# Nanobody mutations against a MIP18 family-like protein

The target is a MIP18 family-like domain-containing protein from Rhizobium.

Target sequence: MTTPQPITDSVVLLALRTIHDPEIGTDIVELGLIYQVEIQPDAAVRIVMTTTTRACPASAFIADAVRERLGTIPGIGRITVDLVYEPPWSPDMIGRLVA

Starting nanobody, numbered sequentially along the chain: QVQLVESGGGLVQPGRSLRLSCAASGYTSSILLMAWYRQAPGKQRELVASILSNGYANYADSVKGRFTISRDNGKNTVYLQMNSLKPEDTAVYYCNVNPLGYWGQGTQVTVSS

Co-folded model of the target and the binder:
Amino acid sequence: MTTPQPITDSVVLLALRTIHDPEIGTDIVELGLIYQVEIQPDAAVRIVMTTTTRACPASAFIADAVRERLGTIPGIGRITVDLVYEPPWSPDMIGRLVA
Amino acid sequence: QVQLVESGGGLVQPGRSLRLSCAASGYTSSILLMAWYRQAPGKQRELVASILSNGYANYADSVKGRFTISRDNGKNTVYLQMNSLKPEDTAVYYCNVNPLGYWGQGTQVTVSS
Repeated sequence: MTTPQPITDSVVLLALRTIHDPEIGTDIVELGLIYQVEIQPDAAVRIVMTTTTRACPASAFIADAVRERLGTIPGIGRITVDLVYEPPWSPDMIGRLVA
Repeated sequence: QVQLVESGGGLVQPGRSLRLSCAASGYTSSILLMAWYRQAPGKQRELVASILSNGYANYADSVKGRFTISRDNGKNTVYLQMNSLKPEDTAVYYCNVNPLGYWGQGTQVTVSS
């Protein structure tokens, strides 16, 4: 017998790390593109995020990828992805892992 | 319901320091970005500094080297250490965790001789 797994921010963030920015190639969590993960008791999930460039075709592609990837999580409810550009993303939000 | 409570503002002389704090409560989620904004009379609200949960921070050019943002992830609290204050830093300072959502009430900072 399989019980539903709880939807947690850790589960959501782990899933988001499988999505890579097509321009930079680093995952969207490491890039600092995810501003907020909100999970409701009914397992609805809201992602507030940004992109490295405003209003480019890649921005819609990444938002769609987020919705699709999270939609594969068993037990997840309604998924909302809000793209925001304030505060603006900057290269300072990238981890210093390349050093 | 998310609540944001700013504190630490006041009236100080130029060259002095203040430390602002903001506690976020009522969240059932991960707050990855926390930020400080300010609004002077007659001007638009502007970003002062932002910080991600991993500690990476970004600053407005006008405050670089003078202000330091930091956070305590265990308390969902963000801080702004403001050194070498100038009269042009006079403003209401707001913390924010989601630009589409809720803003704190703000805390007044006045820098005057």

All structures and binding outcomes here are computed predictions, with no measured affinities behind them.

## P99R

Q: What does P99R do to the starting design?

A: It is predicted to weaken binding. The binder's Pro99, in CDR3, rests against the target's Val84 and Glu86, whereas the arginine design cannot be placed reliably. Arginine could in principle pair with Glu86, but a compact ring that stiffens the loop seems to suit this spot better.

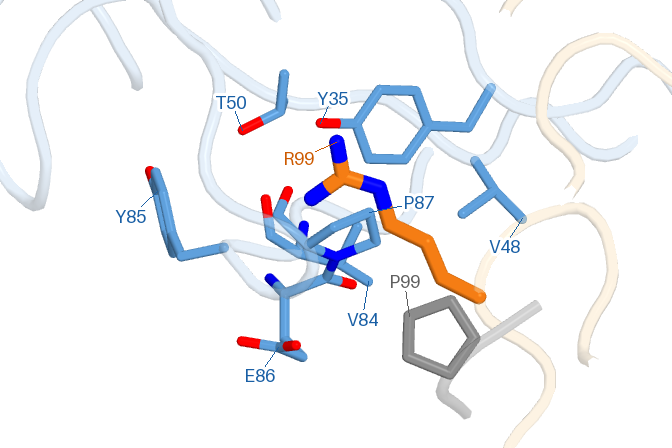
P99R laid onto the earlier pose near Val84 and Glu86, with the old side chain gray, the new one orange and target residues blue. Only one of the repeated predictions is pictured each time, with dashes for its possible hydrogen bonds; the text counts only contacts that most of the models share.

## N58Y

Q: How does N58Y, in CDR2, compare with the starting design?

A: Predicted affinity falls. The binder's Asn58 only grazes the target's Ser90 and Asp92, and with tyrosine the binding arrangement becomes uncertain. A bulky ring may fit this polar edge poorly, though such faint contacts explain little.

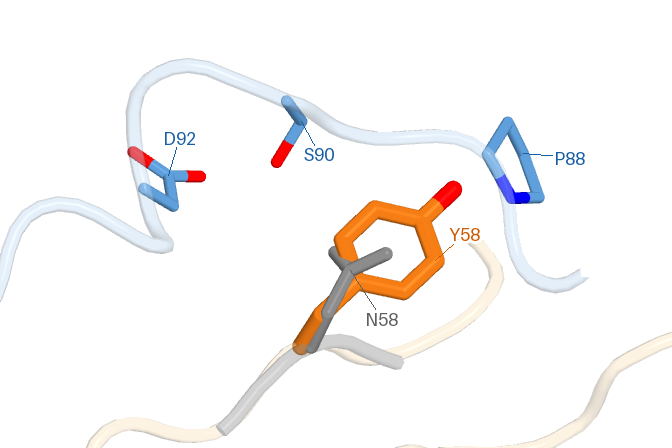
N58Y beside the target's Pro88, Ser90 and Asp92.

## L32F and N98R

Q: What happens when L32F and N98R are made together?

A: The design is much less likely to bind, by the model. The binder's Leu32, in CDR1, lies against the target's Ile34, Tyr35 and Gln36 and hydrogen-bonds backbone to backbone with Tyr35. Asn98, in CDR3, hydrogen-bonds to the target's Gln36. No dependable complex emerges with the larger side chains. Either might crowd this stretch, and the pair does not separate their effects.

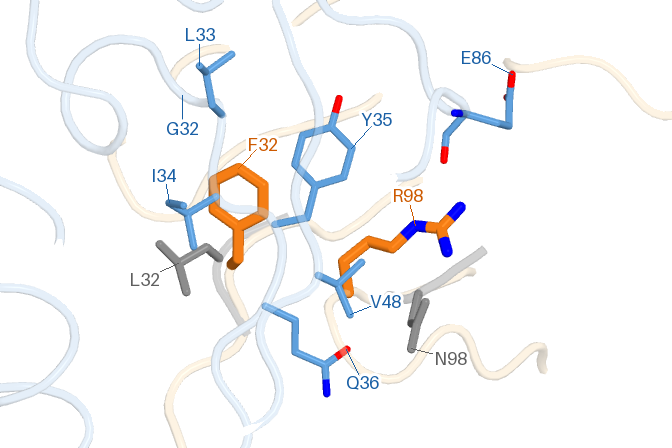
L32F and N98R laid onto the earlier pose near the target's Ile34, Tyr35 and Gln36.

## L33E

Q: How does the starting design respond to L33E?

A: The predicted loss is large. The binder's Leu33, in CDR1, sits against the target's Tyr35 and Pro87 and also bonds to the Tyr35 backbone. The glutamate design has no well-defined position on the target, probably because covering a charge with these largely nonpolar rings is costly.

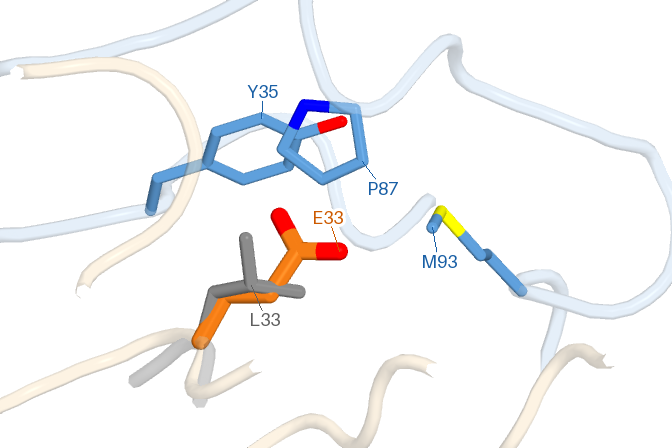
L33E laid onto the earlier pose near the target's Tyr35, Pro87 and Met93.

## S29L and P99V

Q: What is the effect of combining S29L with P99V?

A: The pair is predicted to be very damaging. The binder's Ser29, in CDR1, hydrogen-bonds to the backbone of the target's Val37 and touches Glu38, while Pro99 meets Val84 and Glu86. The model cannot dock the new design with confidence. Leucine adds bulk and valine removes proline's backbone restraint, and either could be responsible.

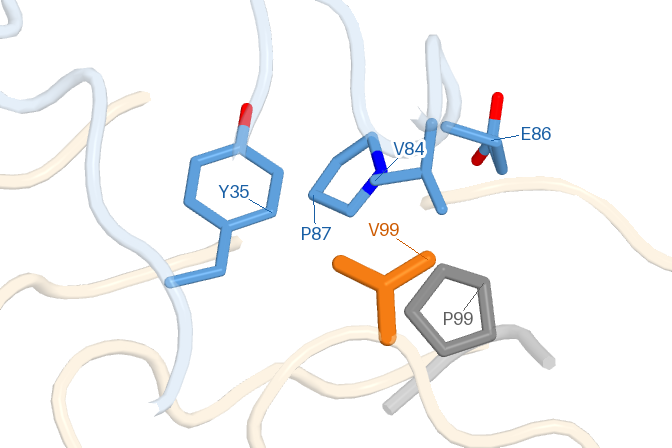
P99V laid onto the earlier pose near the target's Val84, Glu86 and Pro87.

## L32G

Q: What does L32G do on its own?

A: Predicted affinity falls sharply. Glycine removes the binder side chain that meets the target's Ile34, Tyr35 and Gln36, and no reliable complex remains. Although glycine can still make backbone hydrogen bonds, leucine's nonpolar surface is probably needed to hold the loop against Tyr35.

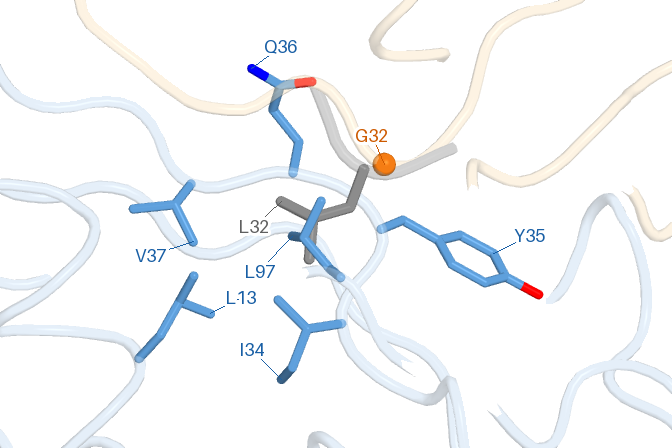
L32G beside the target's Ile34, Tyr35 and Gln36.

## S53L and N54G

Q: How do S53L and N54G fare together in CDR2?

A: They bring a predicted gain, and this design becomes the current lead. Neither original residue has a stable contact with the target. Now the binder's Leu53 hydrogen-bonds backbone to backbone with the target's Leu97, and Gly54 brushes the tail from Arg96 to Ala99.

The binder also shifts. Its Thr28 gains backbone bonding to the target's Ile39, Leu32 reaches Leu97, and Ser50 meets Pro87. The binder's Ser29 leaves Glu38, and its Tyr37 loses a hydrogen bond to Glu86. A reshaped CDR2 may receive the tail better, but neither mutation can be credited alone.

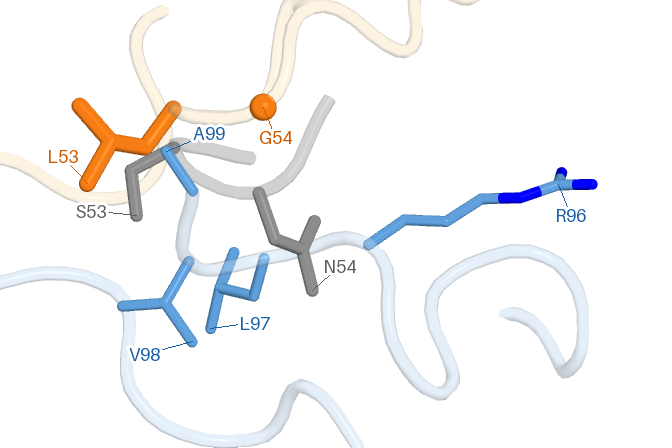
S53L and N54G beside the target's Arg96, Leu97, Val98 and Ala99.

## S30T

Q: What does S30T do to the current lead?

A: It is predicted to weaken binding. The binder's Ser30, in CDR1, nestles against the target's Asp9, hydrogen-bonds to it, and pairs with the Val37 backbone. Thr30 still bonds to Asp9 but loses the Val37 pairing. The backbone bonds from the binder's Thr28 to Ile39 and Leu32 to Tyr35 also go, despite new contacts with the target's Gln36. Threonine's extra methyl group may push CDR1 out of line with this strand.

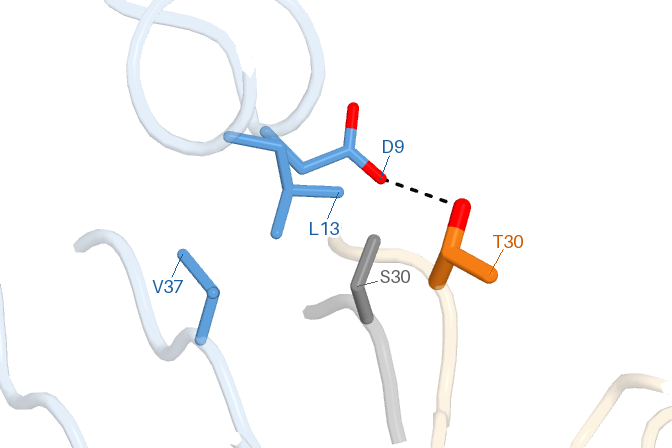
S30T beside the target's Asp9, Leu13 and Val37.

## Y27F

Q: How does Y27F, in CDR1, affect the current lead?

A: The result is a predicted loss. The binder's Tyr27 leans on the target's Gln40 and Pro41, while Phe27 finds no lasting contact. The binder's Thr28 and Ser30 lose their backbone bonds to Ile39 and Val37, although Tyr56 gains a hydrogen bond to the target's Ser90. The tyrosine hydroxyl may help position CDR1 on this polar surface.

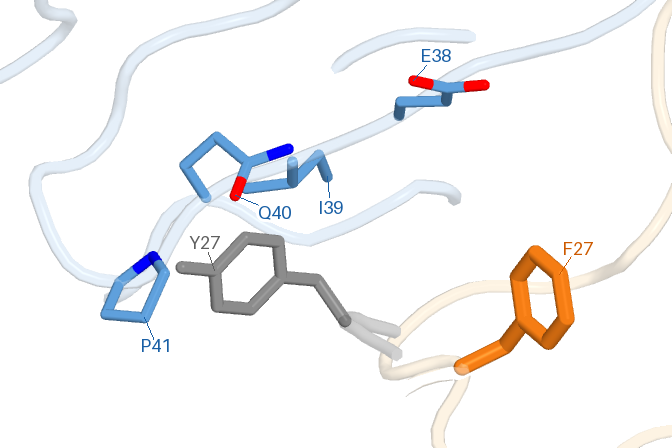
Y27F beside the target's Glu38, Ile39, Gln40 and Pro41.

## L52S

Q: What follows from L52S in CDR2?

A: Predicted affinity rises, and the mutation joins S53L and N54G in the current lead. The binder's Leu52 lies against the target's Met93, Arg96 and Leu97. Ser52 keeps the Leu97 contact and adds a hydrogen bond to the Arg96 backbone. A small polar group appears to suit the tail's exposed backbone. The design comes out ahead even though the binder's Thr28 loses its bond to Ile39, Tyr56 its bond to Asp92, and Leu32 its contact with Leu97.

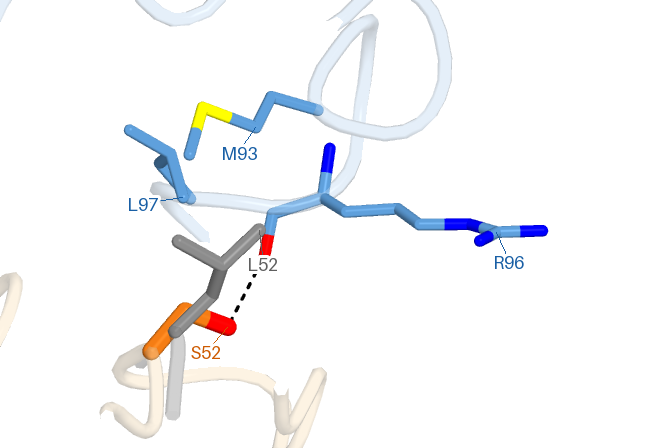
L52S beside the target's Met93, Arg96 and Leu97.

## L32G with the altered CDR2

Q: What does L32G do now that CDR2 has changed?

A: It is again predicted to be very damaging. In the current lead, the binder's Leu32 touches the target's Ile34, Tyr35 and Val98, and with glycine the model settles on no clear arrangement. The new CDR2 contacts apparently cannot replace this hydrophobic side chain.

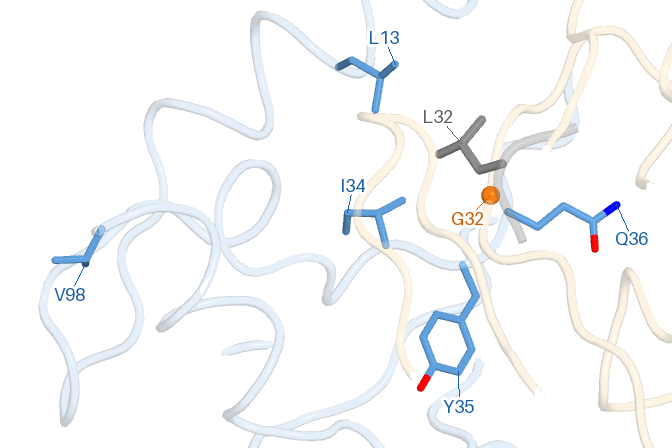
L32G beside the target's Ile34, Tyr35 and Val98.

## S30M and L33R

Q: How does the current lead fare with S30M and L33R?

A: It becomes far less likely to bind, by the model. The binder's Ser30 here only skims the target's Asp9 and Gln36, while Leu33 still holds Tyr35 and Pro87. The mutated design has no trustworthy placement. A charge at position 33 may be unwelcome, as glutamate suggests, but methionine's bulk could also contribute.

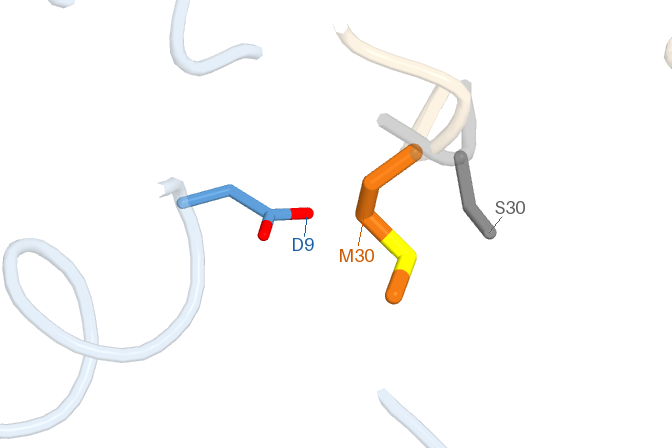
S30M laid onto the earlier pose near the target's Asp9.

## L32I and S52N

Q: What comes of pairing L32I with S52N?

A: Binding is predicted to weaken. The binder's Ile32 keeps contact with the target's Ile34 and Tyr35, trading Val98 for Gln36 and Leu97. Asn52 retains serine's hydrogen bond to the Arg96 backbone but no longer lies against Leu97. The binder's Val97 also leaves the target's Gln36. Side-chain shape may matter even when the chemistry is similar, though the loss cannot be assigned to either mutation.

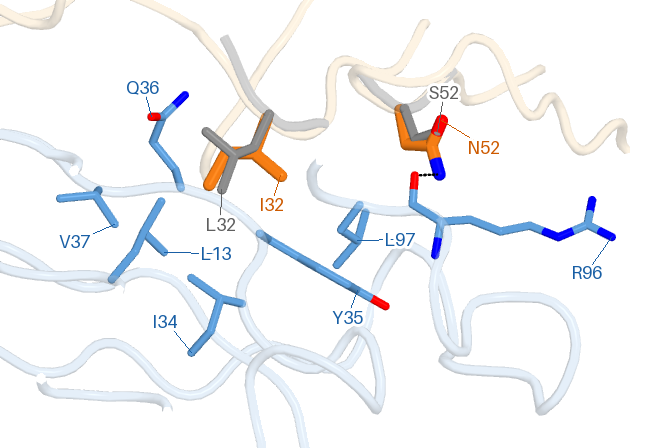
L32I and S52N beside the target's Ile34, Tyr35, Gln36, Arg96 and Leu97.

## N98M

Q: What is the effect of N98M in CDR3?

A: Predicted affinity falls steeply. In the current lead, the binder's Asn98 rests on the target's Val48 and hydrogen-bonds to Asp82. With methionine, the complex is poorly defined. A nonpolar chain might suit Val48, but it is longer and cannot replace the amide's bond to Asp82.

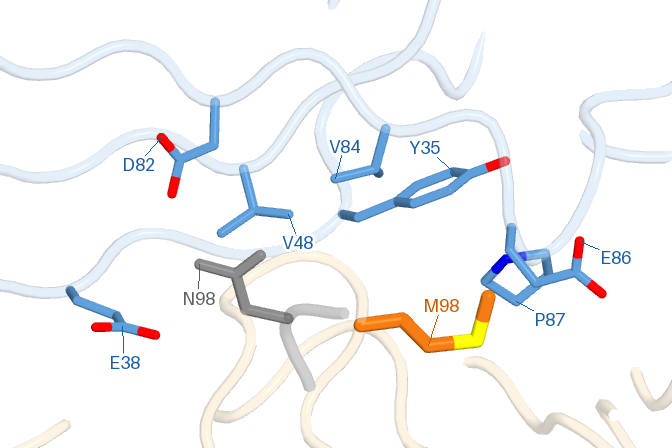
N98M laid onto the earlier pose near the target's Val48, Asp82 and Val84.

## N98T

Q: How does N98T compare with the current lead?

A: It gives a large predicted loss, and the binder cannot be positioned with confidence. Threonine is small and polar, but its branched side chain has less reach than asparagine's. It may be unable to bond to the target's Asp82 while fitting against Val48.

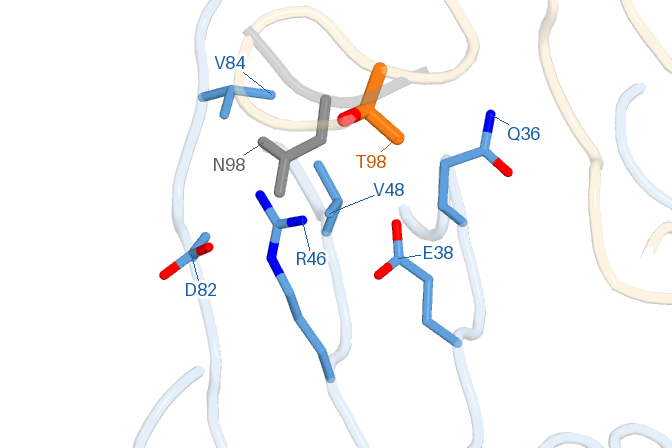
N98T beside the target's Gln36, Val48 and Asp82.

## N98R

Q: What does N98R do by itself?

A: It is predicted to weaken binding greatly. Arginine could complement the charge of the target's Asp82, yet no convincing complex forms in the model. Taken with methionine and threonine, this suggests that the site needs asparagine's particular length and hydrogen-bonding geometry. It may also account for the earlier result with L32F, leaving phenylalanine's own effect unknown.

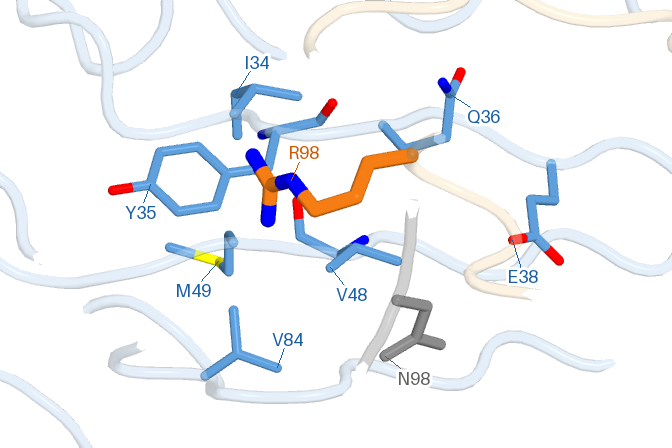
N98R laid onto the earlier pose near the target's Tyr35, Gln36, Glu38 and Val48.

## Y56F

Q: What difference does Y56F make in CDR2?

A: It is predicted to be tolerated, with essentially no change, and the current lead keeps tyrosine. Both rings lie against the target's Asp92 and Arg96. Phe56 also reaches Met93, while the binder's Val97 loses contact with Gln36. The ring seems to do the work here, with the hydroxyl dispensable.

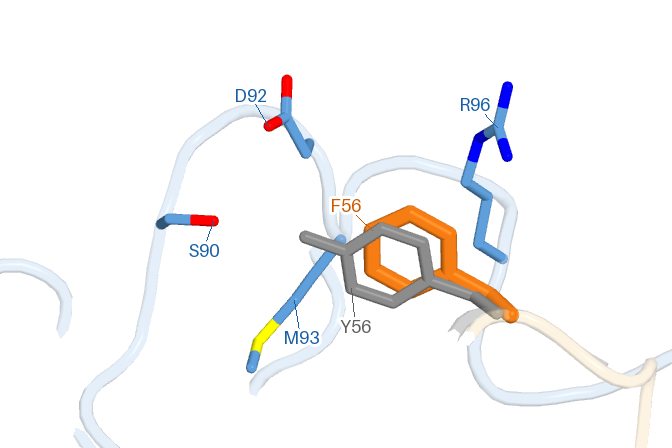
Y56F beside the target's Asp92, Met93 and Arg96.

## S29G

Q: How does S29G, in CDR1, change the current lead?

A: It is predicted to be advantageous and is carried forward. The binder's Ser29 sits against the target's Asp9, whereas Gly29 only lightly touches Asp9, Val37 and Ile39. The new contacts come from its neighbors: Thr28 regains backbone bonding to Ile39 and rests against it, and Leu32 returns to the target's Leu97. Glycine's small size and flexibility probably let CDR1 settle along the strand.

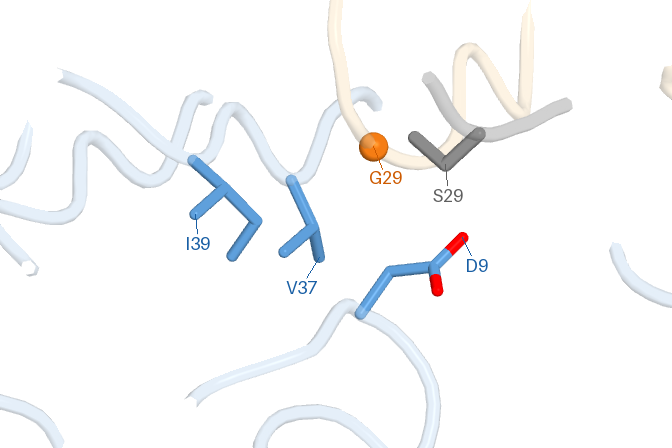
S29G beside the target's Asp9, Val37 and Ile39.

## The design with S29G, L52S, S53L and N54G

This combination is the best overall, with a confidently modelled interface and a large predicted gain over the start.

Final sequence: QVQLVESGGGLVQPGRSLRLSCAASGYTGSILLMAWYRQAPGKQRELVASISLGGYANYADSVKGRFTISRDNGKNTVYLQMNSLKPEDTAVYYCNVNPLGYWGQGTQVTVSS

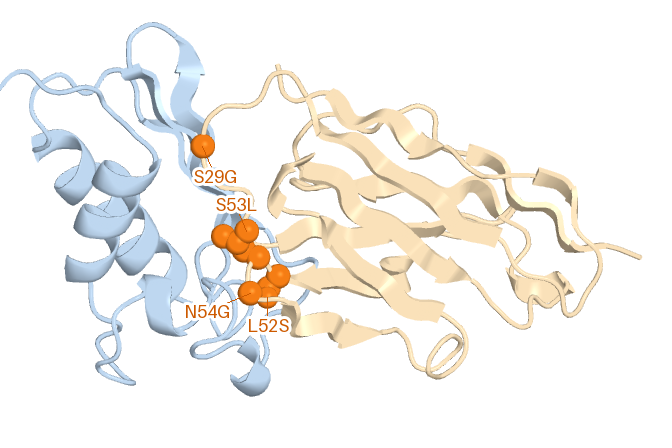
The whole final complex, with the target pale blue, the binder pale orange and side chains that differ from the start as orange spheres.

## What the target wants from a binder

The predictions favor a CDR1 that follows the target's strand from Tyr35 to Ile39, with backbone bonds from the binder's Thr28, Ser30, Leu32 and Leu33. They favor leucine at 32 and 33, covering the target's Ile34, Tyr35 and Pro87, and flexible glycine at 29. Ser30 supplies a small hydroxyl group for the target's Asp9, and Tyr27 ends up bonding to the Val37 backbone.

In CDR2, the model prefers serine at 52 for the target's Arg96 backbone, and the Leu53 and Gly54 pair, whose backbones bond to Leu97. Either tyrosine or phenylalanine serves at 56. In CDR3, it favors Asn98 against the target's Val48 and Asp82, and compact Pro99 against Val84 and Glu86. The binder's Leu100 and framework residues Tyr37 and Leu47 add contacts but are untested.

The predictions argue against removing the side chain at binder position 32, placing a charge at 33, or replacing Asn98. They also disfavor phenylalanine at 27, threonine at 30, tyrosine at 58 and arginine at 99. The modelled gains come with closer backbone contact, while arginine shows no benefit even near the target's acidic residues.